A methionine, the very first residue of its chain, marks one edge of the site on bacterial ureidoglycolate lyase that is addressed here with a 68-residue minibinder. Beside it runs a strand with exposed isoleucines, and nearby lie a short helix and several charged side chains. All structures and effects described here come from computation, not from experiment.

Target sequence: MRIEIKPKPLTREAFKKFGEVIEKEGRESMIINRGSAEKFYEVCNMDANEKGVKSILHIYIGKGREFPLHINMLEKHPYFSQTFVPRSKEPFYCVVALGGREPDLSTLEIFKTNGDQGVHLNRGTWHFPLICIEDKQEFIVLDGVGINLDEKKVIECVEYNMQDKEIFLIKD

Starting binder: ETIDVDNASLDVIRRLGRELLAQLAKAGPADRARIESDLRLVLLAYRTQEKIDDPPDGAAQLAAFLRQ

The two are predicted to dock like this:
């Protein structure tokens, strides 16, 4: 069975079971620093509190994908959240699902950002790796890394192979 | 026996769902997980066709759909 999915607009309401939408629209703010800045507070909470996990910031430069895109795998980060903050106005896609040991594909959702949005994934959220529409889309990425603590290793990424599932993202 | 459902009608999706529910009713423990996985794909296809964002219970929603 081949399933072709058009992305839907990213909204906080639709995304709340997967994570947070990083945006200022519709959020409260306060003028701070004697008028020199406007603060939109508490957009999301970074989750890297597990023992043996360190919070890390990366820069990603993504490559544009070819469409229709085969959703042939999902991944999750069991011990930390992952946050993507675009450094440009180009939209991107986000594929997410709920689940435990394996993703529940009946919950799979595909979102398109509006050019002013980043994405924060709750720890353990099944997702497809970064999906850029254009070449060289740049992102600040915040996630975690395992700290080697007394021979205990932190599993940073769990993968689920679903190449046998004919699920495709249709460019919108 | 591959069915192309990239533009499948609701009738095709309903037929697949009914067949899988009948199989699930007769399934032993070894087959149950596979049949439930296939039902989840049928529900995804249905949600995609009907633009349903958040089913409260996939099996119950599919059963209600098939009663139409």
């Amino acid at each position: 069975m081949r399933i072709e999915i058009k992305p839907k607009p990213l909204t906080r309401e639709a995304f709340k079971k997967f994570g947070e939408v990083i945006e200022k629209e519709g959020r409260e703010s306060m003028i701070i620093n004697r008028g020199s800045a406007e603060k939109f507070y508490e957009v999301c909470n970074m989750d890297a509190n597990e023992k043996g996990v360190k919070s890390i910031l990366h820069i990603y430069i993504g490559k544009g994908r070819e469409f229709p895109l085969h959703i042939n795998m999902l991944e999750k980060h069991p011990y930390f959240s992952q946050t993507f903050v675009p450094r440009s106005k180009e939209p991107f896609y986000c594929v997410v699902a709920l689940g435990g040991r394996e993703p529940d594909l009946s919950t799979l959702e595909i979102f398109k950002t509006n050019g002013d949005q980043g994405v924060h994934l709750n720890r353990g959220t099944w997702h497809f790796p970064l999906i850029c529409i254009e070449d060289k889309q740049e992102f600040i990425v915040l996630d975690g890394v395992g700290i080697n603590l007394d021979e205990k290793k932190v599993i940073e990424c769990v993968e689920y192979n679903m190449q046998d599932k004919e699920i495709f993202l249709i460019k919108d | 026996e591959t069915i192309d459902v990239d533009n499948a009608s609701l009738d095709v999706i309903r037929r697949l769902g009914r067949e899988l529910l009948a199989q699930l009713a007769k399934a032993g423990p070894a087959d149950r997980a596979r049949i439930e996985s296939d039902l989840r794909l049928v529900l995804l296809a249905y949600r995609t066709q009907e633009k349903i964002d958040d089913p409260p219970d996939g099996a119950a929603q599919l059963a209600a759909f098939l009663r139409q």

Initially, the binder's second helix lays L41, L43, L44 and A45 against the target, while binder residues R40, R47, D53 and D54 form salt bridges. Each mutant is made from, and compared with, the best design so far, called the incumbent.

The mutant R40P, D53V, D54N underperforms severely in silico. The original residues pair with target D104, K8 and K17, respectively, whereas the mutant has no reliable binding pose. Losing these charges may matter, as may placing proline inside a helix, but the effects cannot be separated.

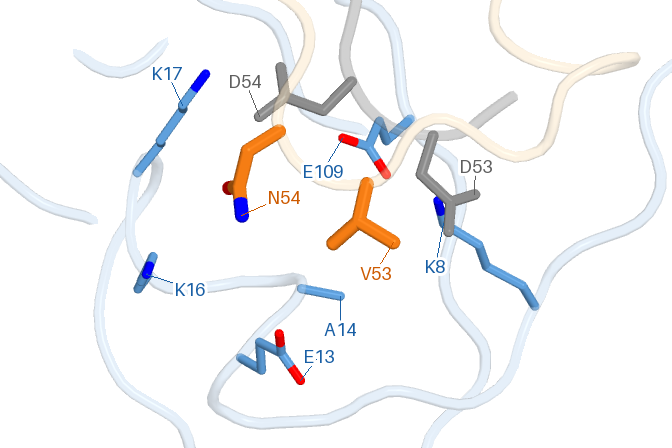
D53V and D54N near target K8, K17 and E109, with old side chains gray, new ones orange and target residues blue. Dashes in these pictures mark polar contacts in a single prediction; some don't hold up in repeat predictions, and the text doesn't count them.

With V42Y and L43F, computed binding goes down sharply. Binder V42 only grazes target M1, and L43 rests on target S106. No dependable complex emerges with the aromatic replacements, suggesting that at least one is too bulky.

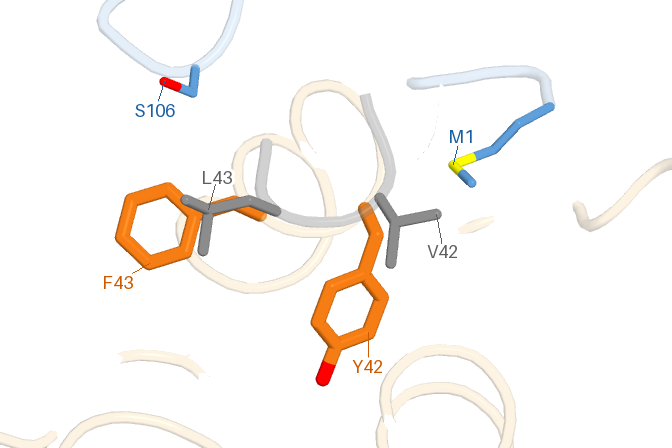
V42Y and L43F beside target M1 and S106.

D6N with R40S is predicted to be strongly deleterious. Asparagine removes a negative charge close to target E4, which ought to help, while serine gives up the arginine's salt bridge to target D104 and is a poor helix former. The model cannot place this binder with confidence.

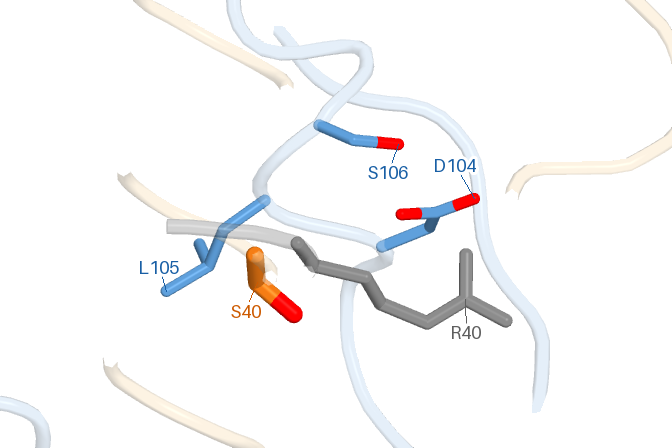
R40S beside target D104, L105 and S106.

R40A with Q61R has a large positive predicted effect and becomes the incumbent. Binder A40 forfeits the bridge to target D104 but nestles against L105 and S106; binder R61 makes no stable contact. The pose shifts: binder L44 leaves target I3 and I5, and A45 leaves M1, while binder E1 gains a backbone hydrogen bond to target R2, and T2 settles against R2 and E4. A small, helix-favoring side chain plausibly allows this reseating, although the alanine is not tested alone.

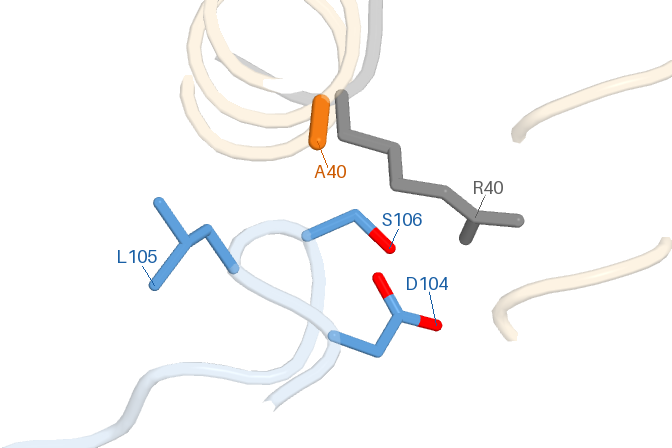
R40A next to target D104, L105 and S106.

The modelled interaction gets much weaker with T2K and A40W, and no credible pose remains. Tryptophan probably cannot fit where alanine meets target L105 and S106. Lysine, meanwhile, replaces a strand-favoring threonine and brings positive charge toward target R2.

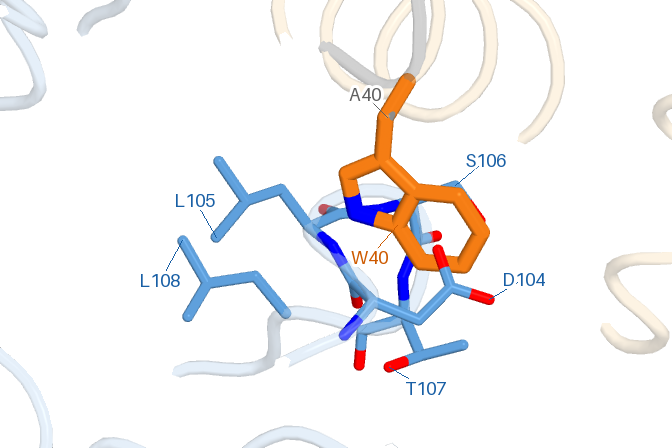
A40W, laid onto the earlier pose, with target D104 through L108.

Combining D6F and S37T sends computed binding steeply down. Binder D6 has only a glancing contact with target K6, and S37 hydrogen-bonds to target K165. The mutant finds no convincing placement, perhaps because phenylalanine suits a polar edge poorly or because threonine's extra methyl disturbs the helix.

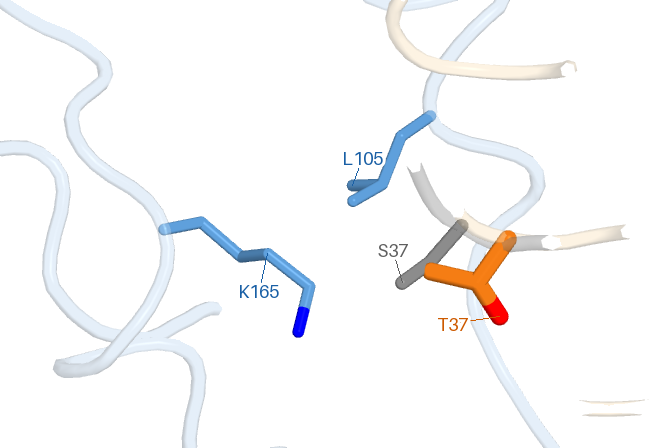
S37T near target L105 and K165.

D6Q, P29E and L62F together outperform the incumbent in silico and are carried forward. Where aspartate hardly reaches target K6, the longer, neutral glutamine lies against it and hydrogen-bonds to its backbone. Binder positions 29 and 62 have no lasting target contact before or after, so Q6 is the likeliest contributor, though the others could act through the fold.

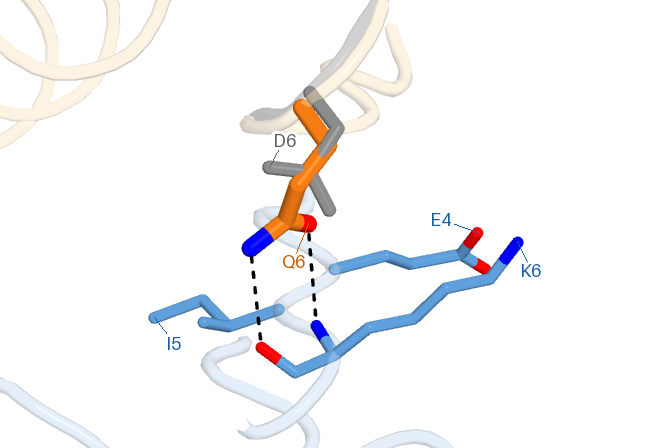
D6Q alongside target E4, I5 and K6.

For K26R with R47K, the predicted effect is strongly negative. Binder K47 keeps the arginine's hydrogen bond to the backbone of target S106 and avoids its proximity to the like-charged target K17. Binder position 26 stays off the interface, and P55 loses touch with target T107. These modest changes do not explain so large a decline.

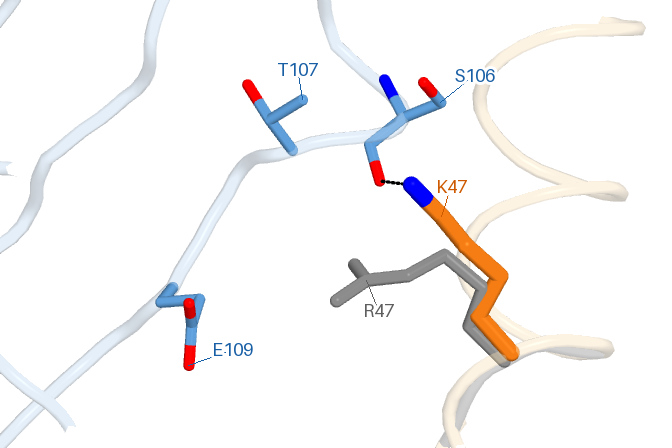
R47K with target S106, T107 and E109.

R47K, now accompanied by P55A and D57E, is predicted to be neutral, so the incumbent stays. Lysine again bonds to the backbone of target S106, A55 lacks the proline's contact with target T107, and binder position 57 remains unengaged. Lysine at 47 and loss of the T107 contact thus seem tolerable, which casts suspicion on K26R in the previous mutant.

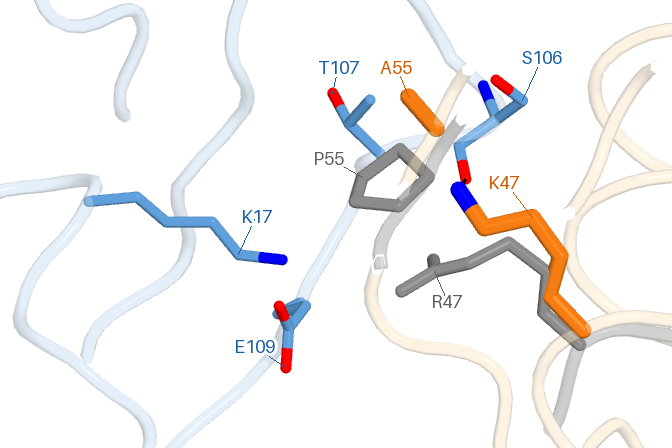
R47K and P55A near target K17, S106, T107 and E109.

R34W with D38K underperforms in silico. Tryptophan exchanges a backbone hydrogen bond to target K165 for packing against target D164. Binder K38 still touches target M1, but reversing the charge abolishes the salt bridge to K165. Both mutations loosen the hold on this one lysine, a likely reason for the decline.

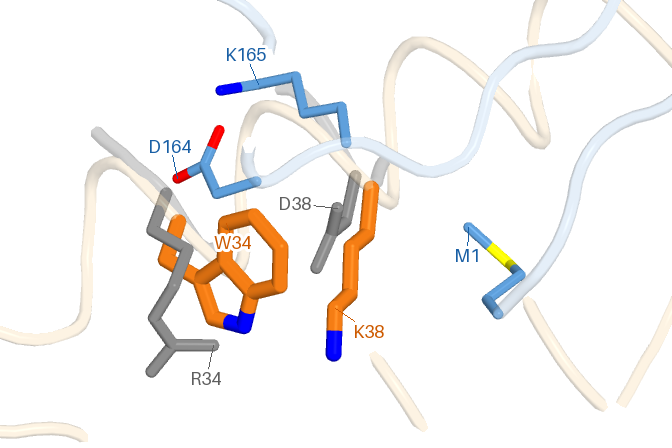
R34W and D38K around target M1, D164 and K165.

L44Q and R47L are predicted to be highly deleterious together. Binder L44 packs against target S106 and L108, and R47 donates a hydrogen bond to the S106 backbone. The mutant, which has no trustworthy pose, puts a polar group at the greasy contact and a hydrocarbon where a donor is presumably needed.

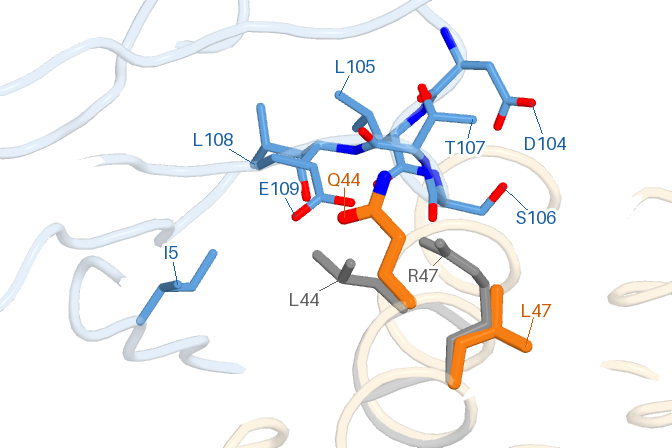
L44Q and R47L, superposed on the earlier pose, with target I5, S106 and L108.

Computed binding falls a long way with A40K, D53V and P55A. Binder K40 restores a salt bridge to target D104 but lacks alanine's contact with L105. Binder V53, replacing an aspartate that just brushes target K17, makes a backbone hydrogen bond to it and touches target E109; A55 releases target T107. Binder D54 gains a bridge to K17 but approaches the like-charged E109. The new bridges evidently fail to compensate, perhaps because lysine spoils the close fit at 40.

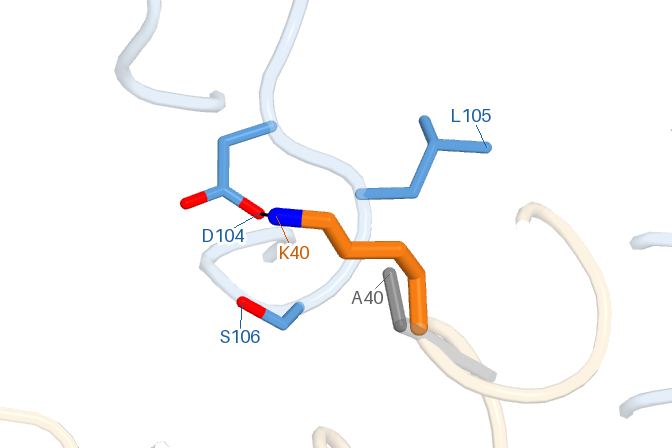
A40K facing target D104, L105 and S106.

E1I with I3M makes the modelled interaction far weaker. In the incumbent, binder E1 and I3 pair backbone to backbone with target R2 and E4, and the binder's I3 side chain packs against target M1 and I3. Neither replacement keeps a stable contact. The pose shifts, binder V5 loses its bond to target E4, and binder L44 returns to target I3 and I5. Although the lost hydrogen bonds belong to the backbone, side chains such as a β-branched isoleucine at 3 probably hold the strand in place.

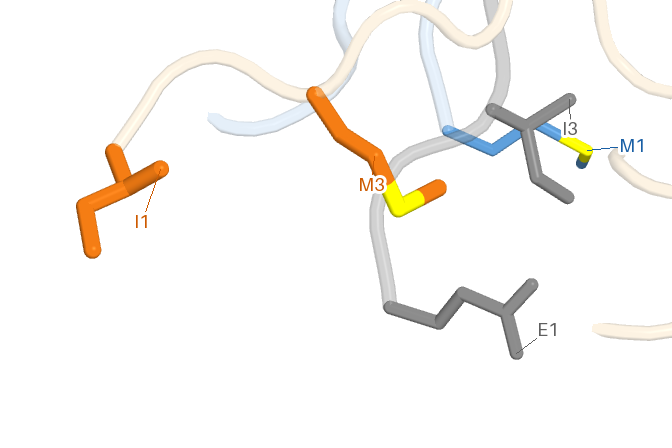
E1I and I3M near target M1, with the old binder laid onto the new pose.

The predicted effect of T2M with A40V is large and negative. Both retain their partners: target R2 and E4 for the methionine, L105 and S106 for the valine. Elsewhere, however, binder R34 and D38 lose their bonds to target K165. Valine's extra bulk may lever the helix away, though methionine could also unsettle the strand.

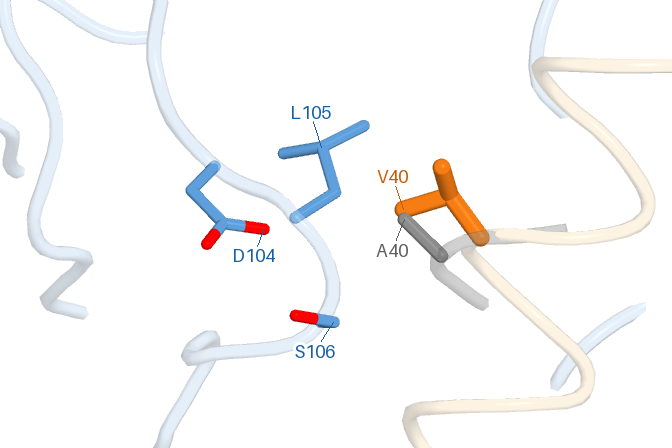
A40V against target D104, L105 and S106.

R34M paired with L41R underperforms by a wide margin in silico. Methionine loses the backbone hydrogen bond to target K165. Binder L41 sits among target M1, I3, L105 and I167; arginine bonds to the backbones of M1 and K165 but abandons L105 and I167. Polar bonds appear to be a poor substitute for filling this hydrophobic patch.

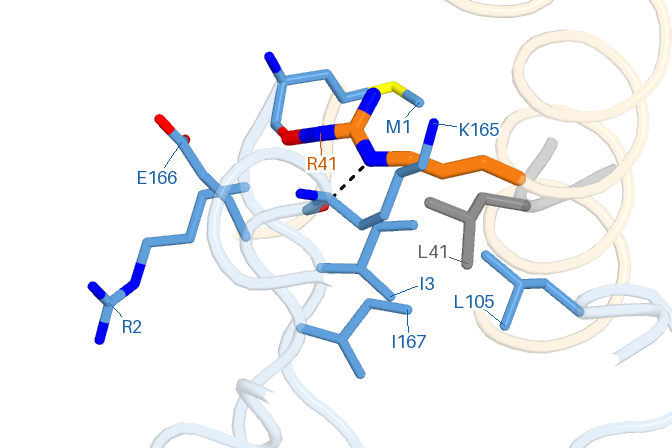
L41R among target M1, I3, L105, K165 and I167.

With E1Y, I3R and L44Q, computed binding drops drastically and the pose becomes uncertain. The mutations alter the strand that pairs with target R2 and E4, and replace hydrophobic side chains facing target M1, I3 and L108 with charged or polar ones. Disruption of either the strand or the helix contact could account for the result.

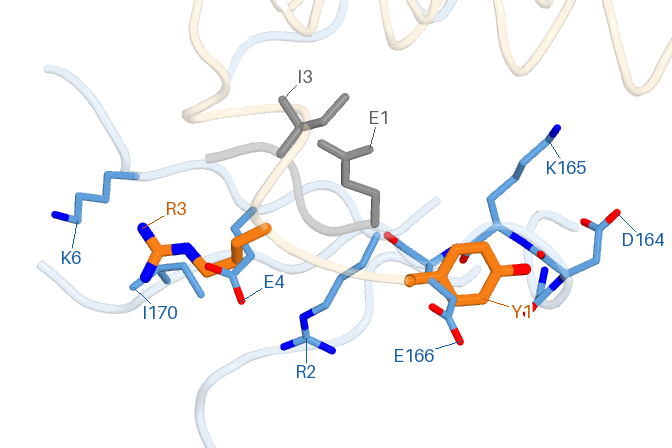
E1Y and I3R, placed on the earlier pose, near target R2, E4 and K165.

V12Q with P56A is predicted to be beneficial and yields a new incumbent. Neither binder position, in the first and third helices respectively, engages the target steadily before or after, and binder L41 even loses its contact with target M1. The contacts do not explain the gain; an effect on the binder's own helices is possible.

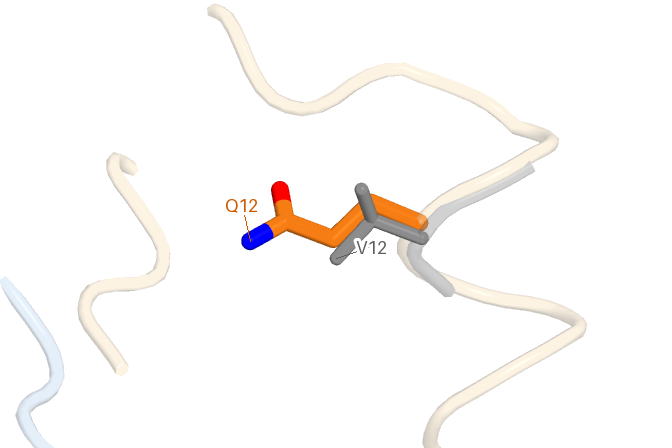
V12Q, with no target residue near enough to be drawn.

This last incumbent is the best design overall. It carries D6Q, V12Q, P29E, R40A, P56A, Q61R and L62F, has a confidently modelled interface, and far outperforms the starting binder in silico.

Final binder: ETIDVQNASLDQIRRLGRELLAQLAKAGEADRARIESDLALVLLAYRTQEKIDDPADGAARFAAFLRQ

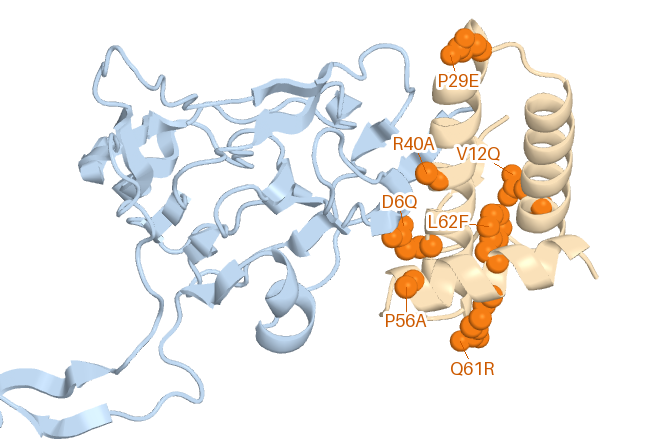
The final complex, with the target pale blue, the binder pale orange and side chains that differ from the start as orange spheres.

Because the mutations come in combinations, preferences at single positions remain inferences. The predictions favor a binder whose N-terminal strand pairs with target R2 and E4, with threonine at 2, isoleucine at 3 and a glutamine at 6 that reaches the backbone of target K6. On the second helix, they favor alanine at 40 against target L105 and S106, leucine at 41 against target I3, L105 and I167, and leucine at 44 against target L108. Binder R34, S37 and D38 hold target K165, with position 38 supplying the negative charge, and arginine or lysine at 47 donates a hydrogen bond to the backbone of target S106.

The same predictions argue against larger, polar or helix-breaking residues at 40, aromatic bulk at 42 and 43 together, and polar or charged residues at 3, 41 and 44. Above all, they disfavor trading strand pairing, close hydrophobic packing or the bonds to target K165 for extra polar contacts elsewhere.